The target was an antitoxin VbhA domain-containing protein from Rhizobium sp. NFR07.

Target sequence: MTQERRRAVFETILKKTEERGDKFEDDPGFRASVEEWITGTIEISDLWERYRALCRMRQSAKAVIRSKLK

Starting nanobody, numbered sequentially along its chain: QVQLVESGGGLVQAGGSLRLSCAASGRTSSIFMMGWFRQAQGKEREFVATIFVIDDLTYYTNSVKGRFTISRDDATNTVYLQMNSLKPEDTAIYYCAAMNFATGRSGSSSPPPMYWGQGTQVTVSS

The two are predicted to dock like this:
């Protein structure tokens, strides 16, 4: 029921992402977090925060590279 | 490529109500999830509520359950947050957010991983 609905939502998102010519996030840790959300181990707020953390790490790495290039 | 504009904030007495709106424009077909975060002075931005675009499935942080309702109008690409029984601790800047879980395409500047509005102030007086 809830797990089935969560998986259907995820599969729809994947399909629509592919149809746009985009690539869905493929970080293994984040993909594992999506499965945890589907199974009810974490809530959607945890999934938002995990994606925010991943994006912050990517942005911080870019800032370090830019400061070394000055 | 997505712009989010919040409105509906203001000053209200405790026990009162406000309705926030977040209008999305641009390439909105890439949005799969929209939500609200808030940031009180001196605190980190925190999750409030989210809605999935494809089936209107909703989630709330515990402190707002039963008081806040998130909803969506597909025809206008607008998400609403109905805030009832407001308390002084609800005082914050409220930010609309949108995400499509896509990492973007190679060869471009780093696209933003999430889209954020500029925020709307909500102040609840005792």
């Amino acid at each position: 029921m809830t797990q089935e609905r969560r998986r259907a939502v995820f599969e729809t998102i994947l399909k629509k992402t592919e149809e746009r010519g985009d690539k869905f996030e493929d970080d293994p840790g984040f993909r594992a977090s999506v499965e945890e959300w589907i199974t009810g181990t974490i809530e959607i707020s945890d999934l938002w925060e995990r994606y925010r953390a991943l994006c912050r790490m990517r942005q911080s790495a870019k800032a370090v590279i830019r400061s070394k290039l000055k | 490529q997505v712009q989010l504009v919040e409105s509906g904030g203001g000053l209200v007495q405790a026990g009162g109500s406000l309705r926030l709106s977040c209008a999305a424009s641009g390439r909105t077909s890439s949005i799969f999830m929209m939500g609200w975060f808030r940031q009180a002075q001196g605190k980190e931005r925190e999750f409030v509520a989210t809605i999935f675009v494809i089936d209107d499935l909703t989630y709330y942080t515990n402190s707002v359950k039963g008081r806040f309702t998130i909803s969506r109008d597909d025809a206008t690409n607008t998400v609403y947050l109905q805030m009832n029984s407001l308390k002084p601790e609800d005082t914050a800047i409220y930010y609309c957010a949108a995400m499509n879980f896509a990492t973007g395409r190679s060869g471009s500047s780093s696209p933003p991983p999430m889209y954020w509005g500029q925020g709307t102030q909500v102040t609840v007086s005792s």

Every structure and every change in binding described here was computed, and none was confirmed by measurement.

## Round 1

In the variant with F52->Y and P113->F, the predicted interaction with the target was weakened. The binder's F52, in CDR2, had rested against target V9, W37 and I44, and its P113, in CDR3, against target Y51 and C55. The variant could not be placed reliably, so we can only infer that a hydroxyl suited that greasy patch poorly, or that losing proline disturbed the loop.

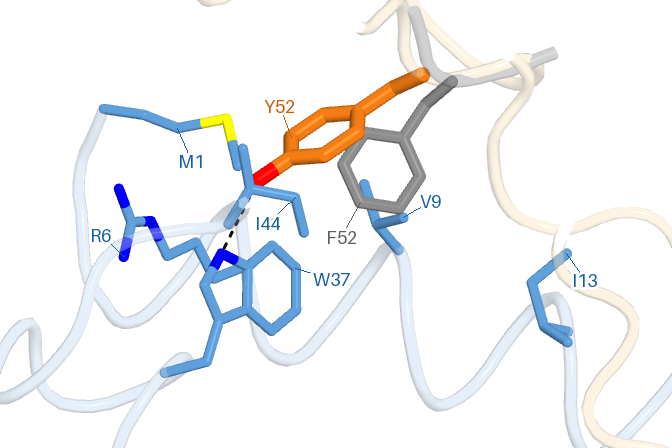
F52->Y near target V9, W37 and I44, with the old side chain gray, the new one orange and target residues blue. Only one of the repeated predictions is pictured each time, with dashes for its possible hydrogen bonds; only those that persist from model to model count as bonds in the text.

## Round 2

The short version for I54->V and T103->R: likely no change in binding. In CDR2, the shorter valine kept target T12 but lost V9. In CDR3, arginine preserved a backbone hydrogen bond with target K23 and added a salt bridge to D26, but approached the like charge of R58. Gains and losses may have cancelled, and the starting design remained the incumbent.

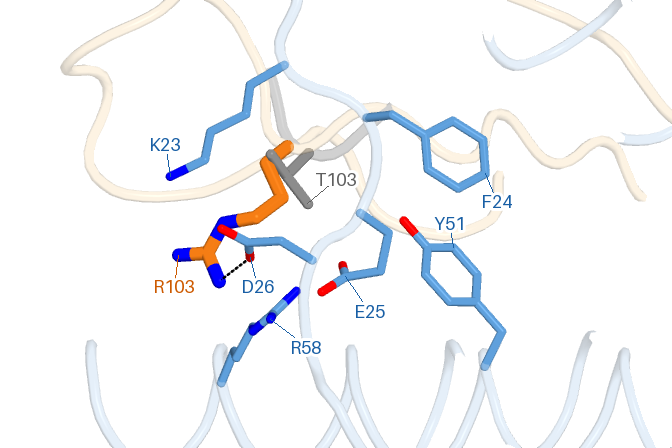
T103->R among target K23, E25, D26 and R58.

## Round 3

What M33->G and I54->V produced was weaker predicted binding. The binder's M33, in CDR1, had lain against target I44 and W48. No dependable pose emerged, but the same valine had just been tolerated in other company, so suspicion fell on glycine, which offers no side chain to cover that hydrophobic surface.

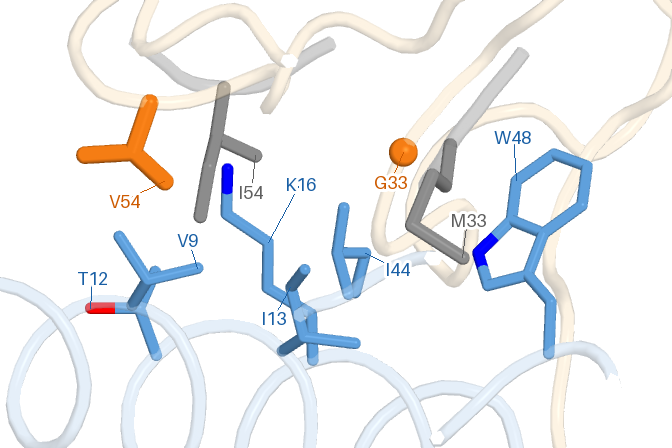
I54->V and M33->G with target V9, T12, I44 and W48.

## Round 4

Compared with the incumbent, the binder carrying R105->V and S110->K, both in CDR3, showed about the same predicted affinity. Valine gave up arginine's salt bridge to target D22 and its hydrogen bond to the R20 backbone, while position 110 made no lasting contact either way. Those polar links seemed dispensable, perhaps because water competes for them. Neither replacement was kept.

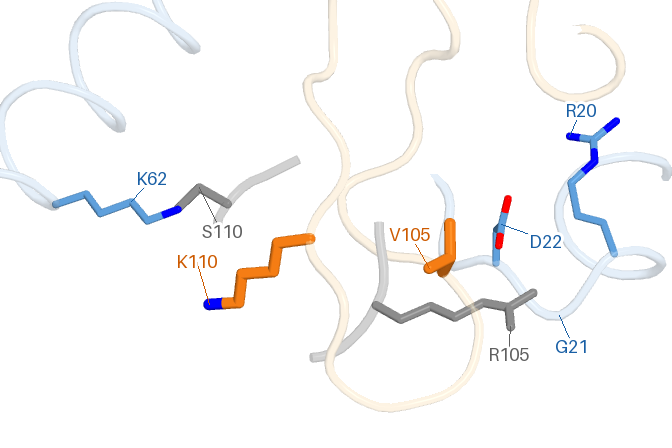
R105->V and S110->K with target R20, G21, D22 and K62.

## Round 5

With T50->E and F101->R, the modelled interaction was greatly weakened. The binder's T50, in CDR2, had touched target I44 and hydrogen-bonded to W48, while its F101, in CDR3, had nestled against target F24, F30 and L47. The variant's pose was uncertain, but both replacements put charge into largely nonpolar surroundings, where shedding water was probably costly.

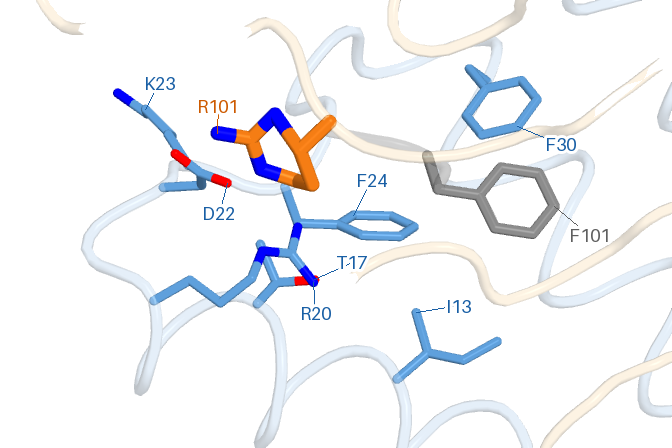
F101->R laid onto the earlier design's pose, near target I13, F24 and F30.

## Round 6

The verdict on S29->R and M33->Y, both in CDR1: likely worse binding. Serine had only grazed target R20, and methionine had covered target I44 and W48. With no trustworthy pose, the cause stayed open. Arginine might have repelled R20, or a rigid ring might have fitted less well than a flexible chain.

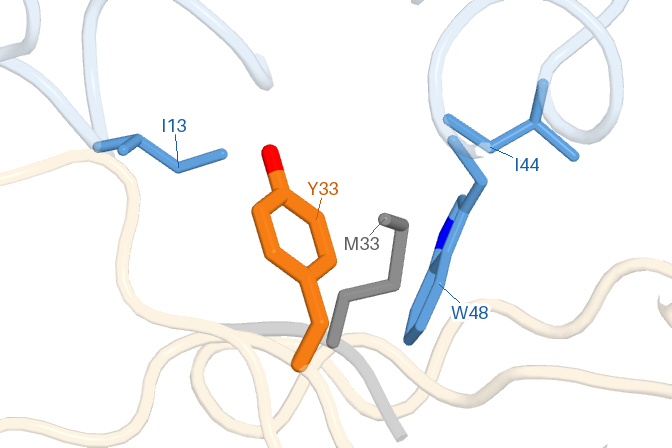
M33->Y beside target I13, I44 and W48.

## Round 7

M34->V and F101->L together produced much tighter predicted binding, and this variant became the incumbent. Position 34, in CDR1, merely brushed target W48 before and after. Leucine kept phenylalanine's contacts with target F24 and F30 and its backbone hydrogen bond with E25, while trading L47 for Y51. Elsewhere, binder R27 gained a salt bridge to target D22, and binder S29 a hydrogen bond to target R20.

A smaller hydrophobic side chain may have let the binder settle more comfortably, although valine could also have helped from within the fold.

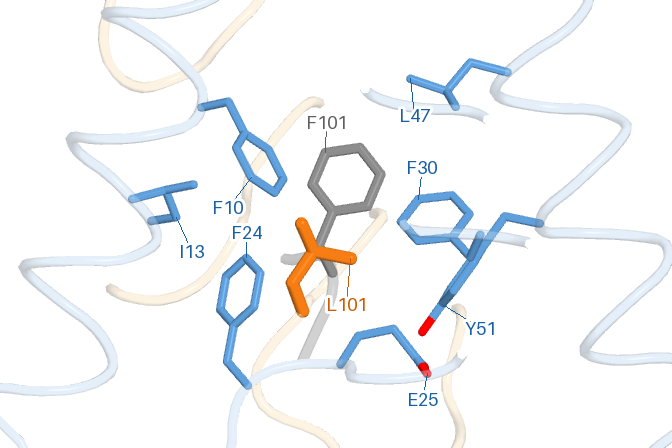
F101->L among target F24, E25, F30, L47 and Y51.

## Round 8

Against the new incumbent, the binder carrying L101->V and R105->N showed a predicted loss of affinity. Valine still reached target F24, F30 and Y51, and asparagine exchanged the salt bridge with target D22 for a backbone hydrogen bond with G21. Binder F32 also slipped away from target V9 and F10. The loss could not be pinned on either replacement.

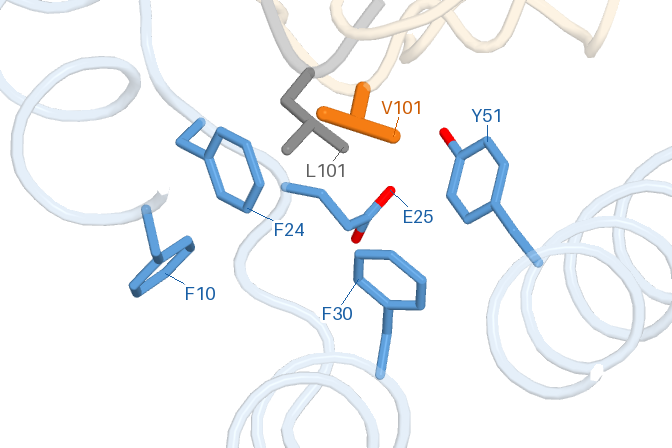
L101->V with target F24, E25, F30 and Y51.

## Round 9

In the variant with F32->S and T103->R, the computed interaction was strengthened, and both replacements were carried forward. In CDR1, serine kept target I13 but released V9 and F10. Binder F52 then reached target F10 and I13, and binder L101 also reached F10, so removing a ring may have made room for its neighbours.

Arginine retained the backbone bond with target K23 and lay along K23, E25 and R58. It had brought no net gain in round 2, which hinted at a role for serine, though the background differed.

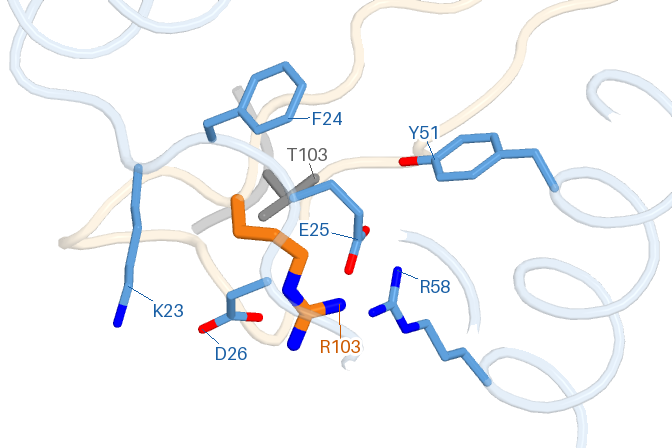
T103->R beside target K23, E25 and R58.

## Round 10

In brief, F52->M and P113->F likely worsened binding. Methionine held target V9 and W37 but lost F10, I13 and I44, suggesting that a slender chain could not replace the ring's broad face. At position 113, phenylalanine met target R58 instead of proline's partners, Y51 and C55. This replacement had also featured in round 1's loss, so it might have shared the blame.

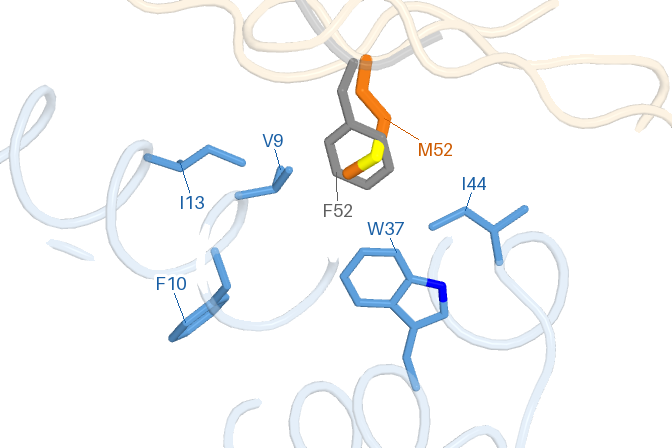
F52->M among target V9, F10, I13, W37 and I44.

## Round 11

What came of G35->A and T50->P was far weaker predicted binding. In CDR1, alanine pressed against target W48, which glycine had scarcely touched. Proline kept target I44 but lost threonine's contact and hydrogen bond with W48. The tryptophan may have been both crowded and deprived of its polar partner, and proline may also have strained the binder's strand.

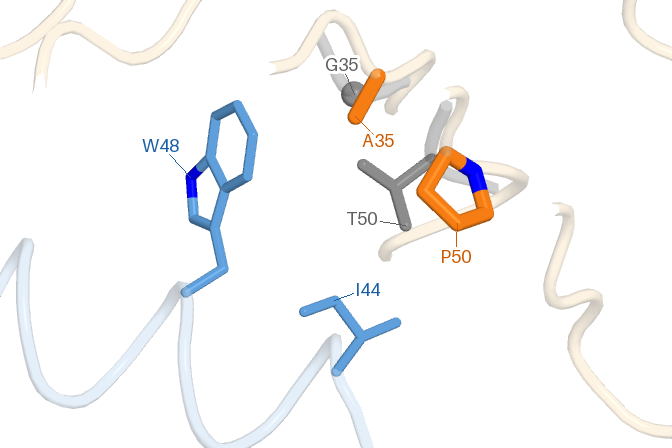
T50->P and G35->A beside target I44 and W48.

## Round 12

Relative to the incumbent, the binder with L57->Y and L101->Y showed a large drop in predicted affinity. Position 57, in CDR2, still touched target R5. Tyrosine at 101 kept target F24, F30 and Y51 but lost F10, and binder R27 lost its salt bridge to target D22. A larger, hydroxyl-tipped ring may have unsettled the fit, though neither replacement was tested alone.

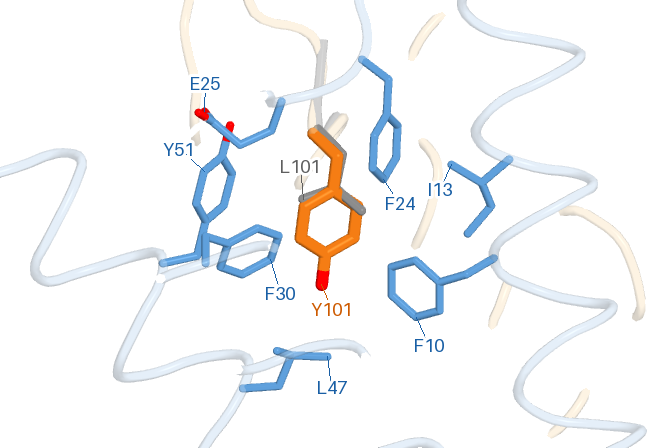
L101->Y among target F10, F24, F30 and Y51.

## Round 13

With A97->Y and L101->W, both in CDR3, the modelled interaction was severely weakened. Tyrosine met target W48, as alanine had. Tryptophan lost target F10 but spread onto I13, W37 and L47. Meanwhile, binder T50 lost its hydrogen bond to target W48, and binder R27 its salt bridge to target D22. Here wider contact did not mean a better fit, possibly because the added bulk displaced other interactions.

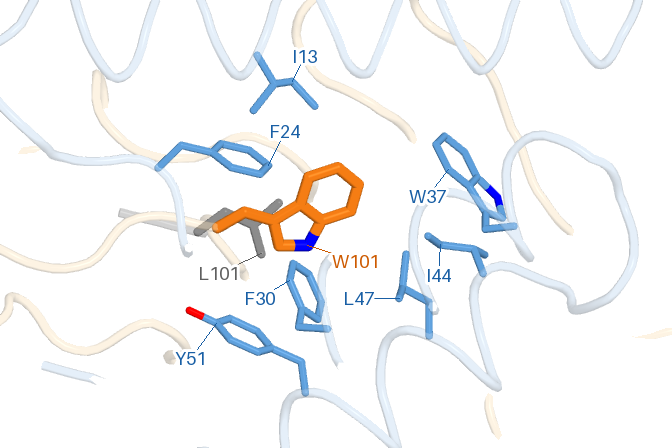
L101->W among target I13, F24, F30, W37, L47 and Y51.

## Round 14

The short version for S32->E and F52->L: likely worse binding. Glutamate kept target I13 and added a salt bridge to R20. Leucine, however, only skimmed target V9, where phenylalanine had spanned V9, F10, I13, W37 and I44. The new charge pair apparently could not repay the lost hydrophobic cover.

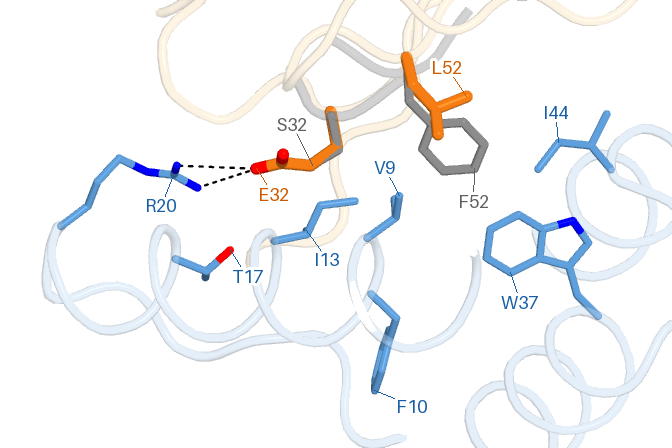
F52->L and S32->E with target V9, I13, R20, W37 and I44.

## Round 15

L57->N and L101->V left predicted binding essentially unaltered, and the incumbent stayed. Asparagine loosened the contact with target R5. Valine lost target F10 and Y51 but kept F24, F30 and the backbone bond with E25, while binder R103 gained a salt bridge to E25. Valine was therefore tolerable here, suggesting that round 8's loss owed something to R105->N or to the earlier background.

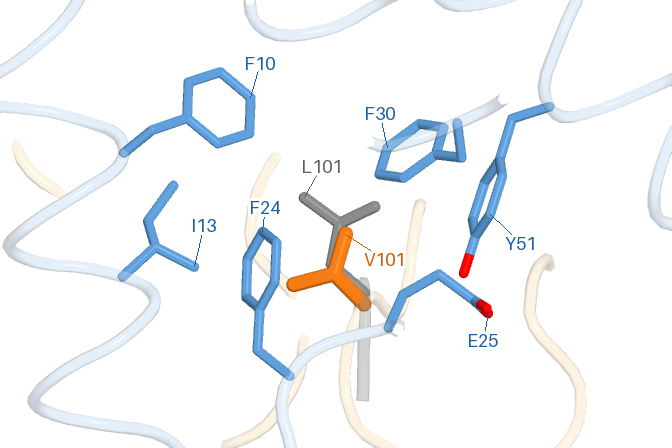
L101->V near target F10, F24, E25, F30 and Y51.

## Round 16

Compared with the incumbent, the binder carrying G35->K and G104->S suffered a steep loss of predicted affinity. The glycines had lightly touched the target, G35 at W48 and G104, in CDR3, at D22 and K23. No reliable pose was found. A long, charged lysine crowding target W48 was a plausible cause, consistent with round 11, but serine could not be cleared.

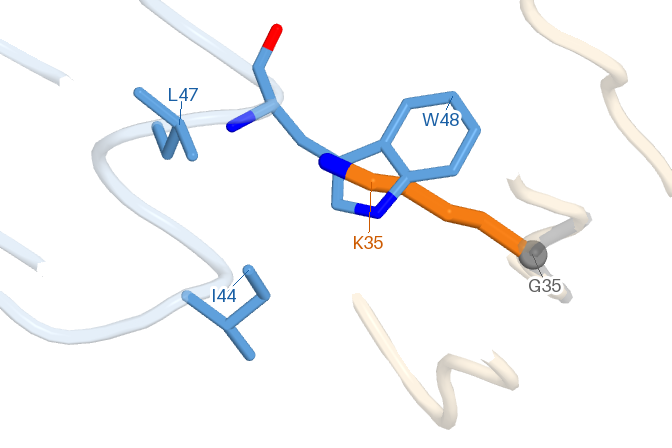
G35->K laid onto the earlier design's pose, beside target I44, L47 and W48.

## Round 17

In the M33->W and I54->H variant, the computed interaction was weakened. Tryptophan added target W37 to methionine's partners, I44 and W48. The more polar histidine kept target T12 and K16 but lost V9 and I13, and binder D55 lost its salt bridge to target R5. Either bulk at 33 or poorer hydrophobic cover at 54 could have shifted CDR2.

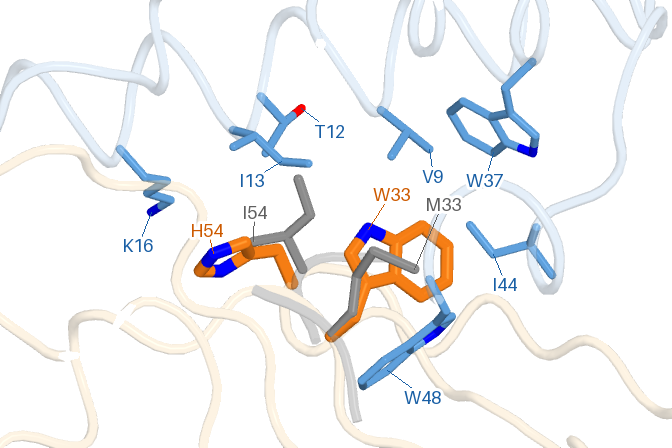
M33->W and I54->H with target V9, I13, K16, W37, I44 and W48.

## Round 18

The verdict on N100->V and G104->P, both in CDR3: likely better binding, and this variant became the incumbent. Valine just brushed target Y51, where asparagine had made no steady contact, and proline only grazed target D22. Some contacts elsewhere even disappeared, so the contacts did not explain the gain. Both residues restrict backbone motion, and they may have held the loop nearer its bound shape.

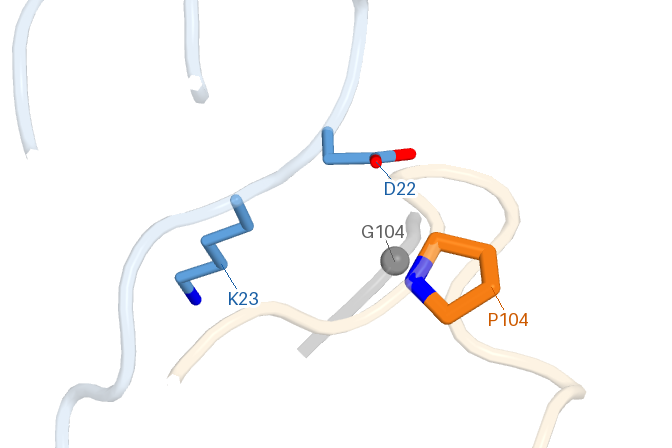
G104->P beside target D22 and K23.

## Round 19

What T50->G and L57->Y produced was weaker predicted binding. Glycine abandoned threonine's contacts with target I44 and W48, including the hydrogen bond. Tyrosine reached target M1, whereas leucine had lightly touched R5 and V9. The emptied site at 50 offered a likely explanation, though L57->Y had also accompanied the loss in round 12.

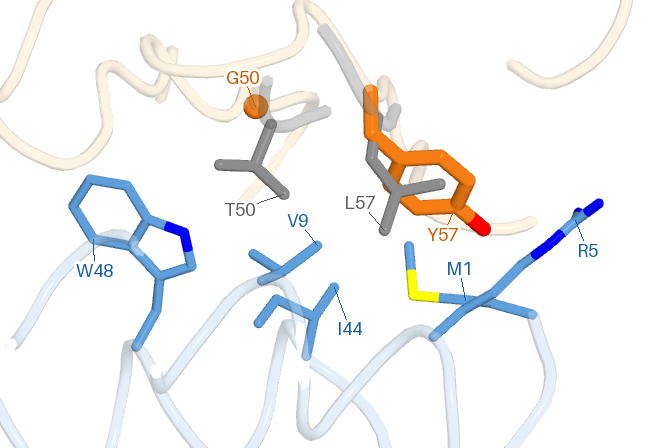
L57->Y and T50->G with target M1, R5, V9, I44 and W48.

## What the target wanted

The best design overall came from round 18 and carried F32->S, M34->V, N100->V, L101 from F101->L, T103->R and G104->P. It was predicted to bind far better than the starting nanobody, with a confidently modelled interface.

Final sequence: QVQLVESGGGLVQAGGSLRLSCAASGRTSSISMVGWFRQAQGKEREFVATIFVIDDLTYYTNSVKGRFTISRDDATNTVYLQMNSLKPEDTAIYYCAAMVLARPRSGSSSPPPMYWGQGTQVTVSS

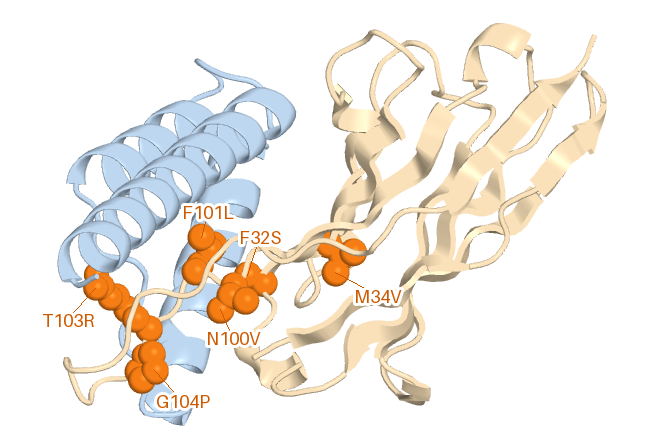
The final complex, with the target pale blue, the binder pale orange and side chains that differ from the start shown as orange spheres.

Because replacements came in pairs, preferences at single positions remained inferences. The predictions favored a close, mostly hydrophobic fit around target I44 and W48, supplied by binder M33, F37, F47, T50, A97, M99 and M114. Within that group, they favored flexible methionine at 33, threonine's hydrogen bond at 50 and little bulk at 97, with glycine nearby at 35. They also favored phenylalanine at binder position 52, spanning target V9, I13, W37 and I44, with an aliphatic neighbour at 54 and a small serine at 32.

In CDR3, the predictions favored a modest aliphatic side chain at 101, preferably leucine, against target F24, F30 and Y51. Backbone hydrogen bonds from binder positions 101 and 103 to target E25 and K23 anchored this loop, and valine at 100 with proline at 104 possibly steadied it. Salt bridges from binder R27, D55 and R103 to target D22, R5 and D26 completed the interface, but adding a charge pair did not guarantee a gain.

The predictions argued against charge at binder positions 35, 50 and 101, tyrosine or tryptophan at 33 and 101, and giving up T50 or F52. Above all, they favored side chains that fitted the available space over ones that simply touched more of the target.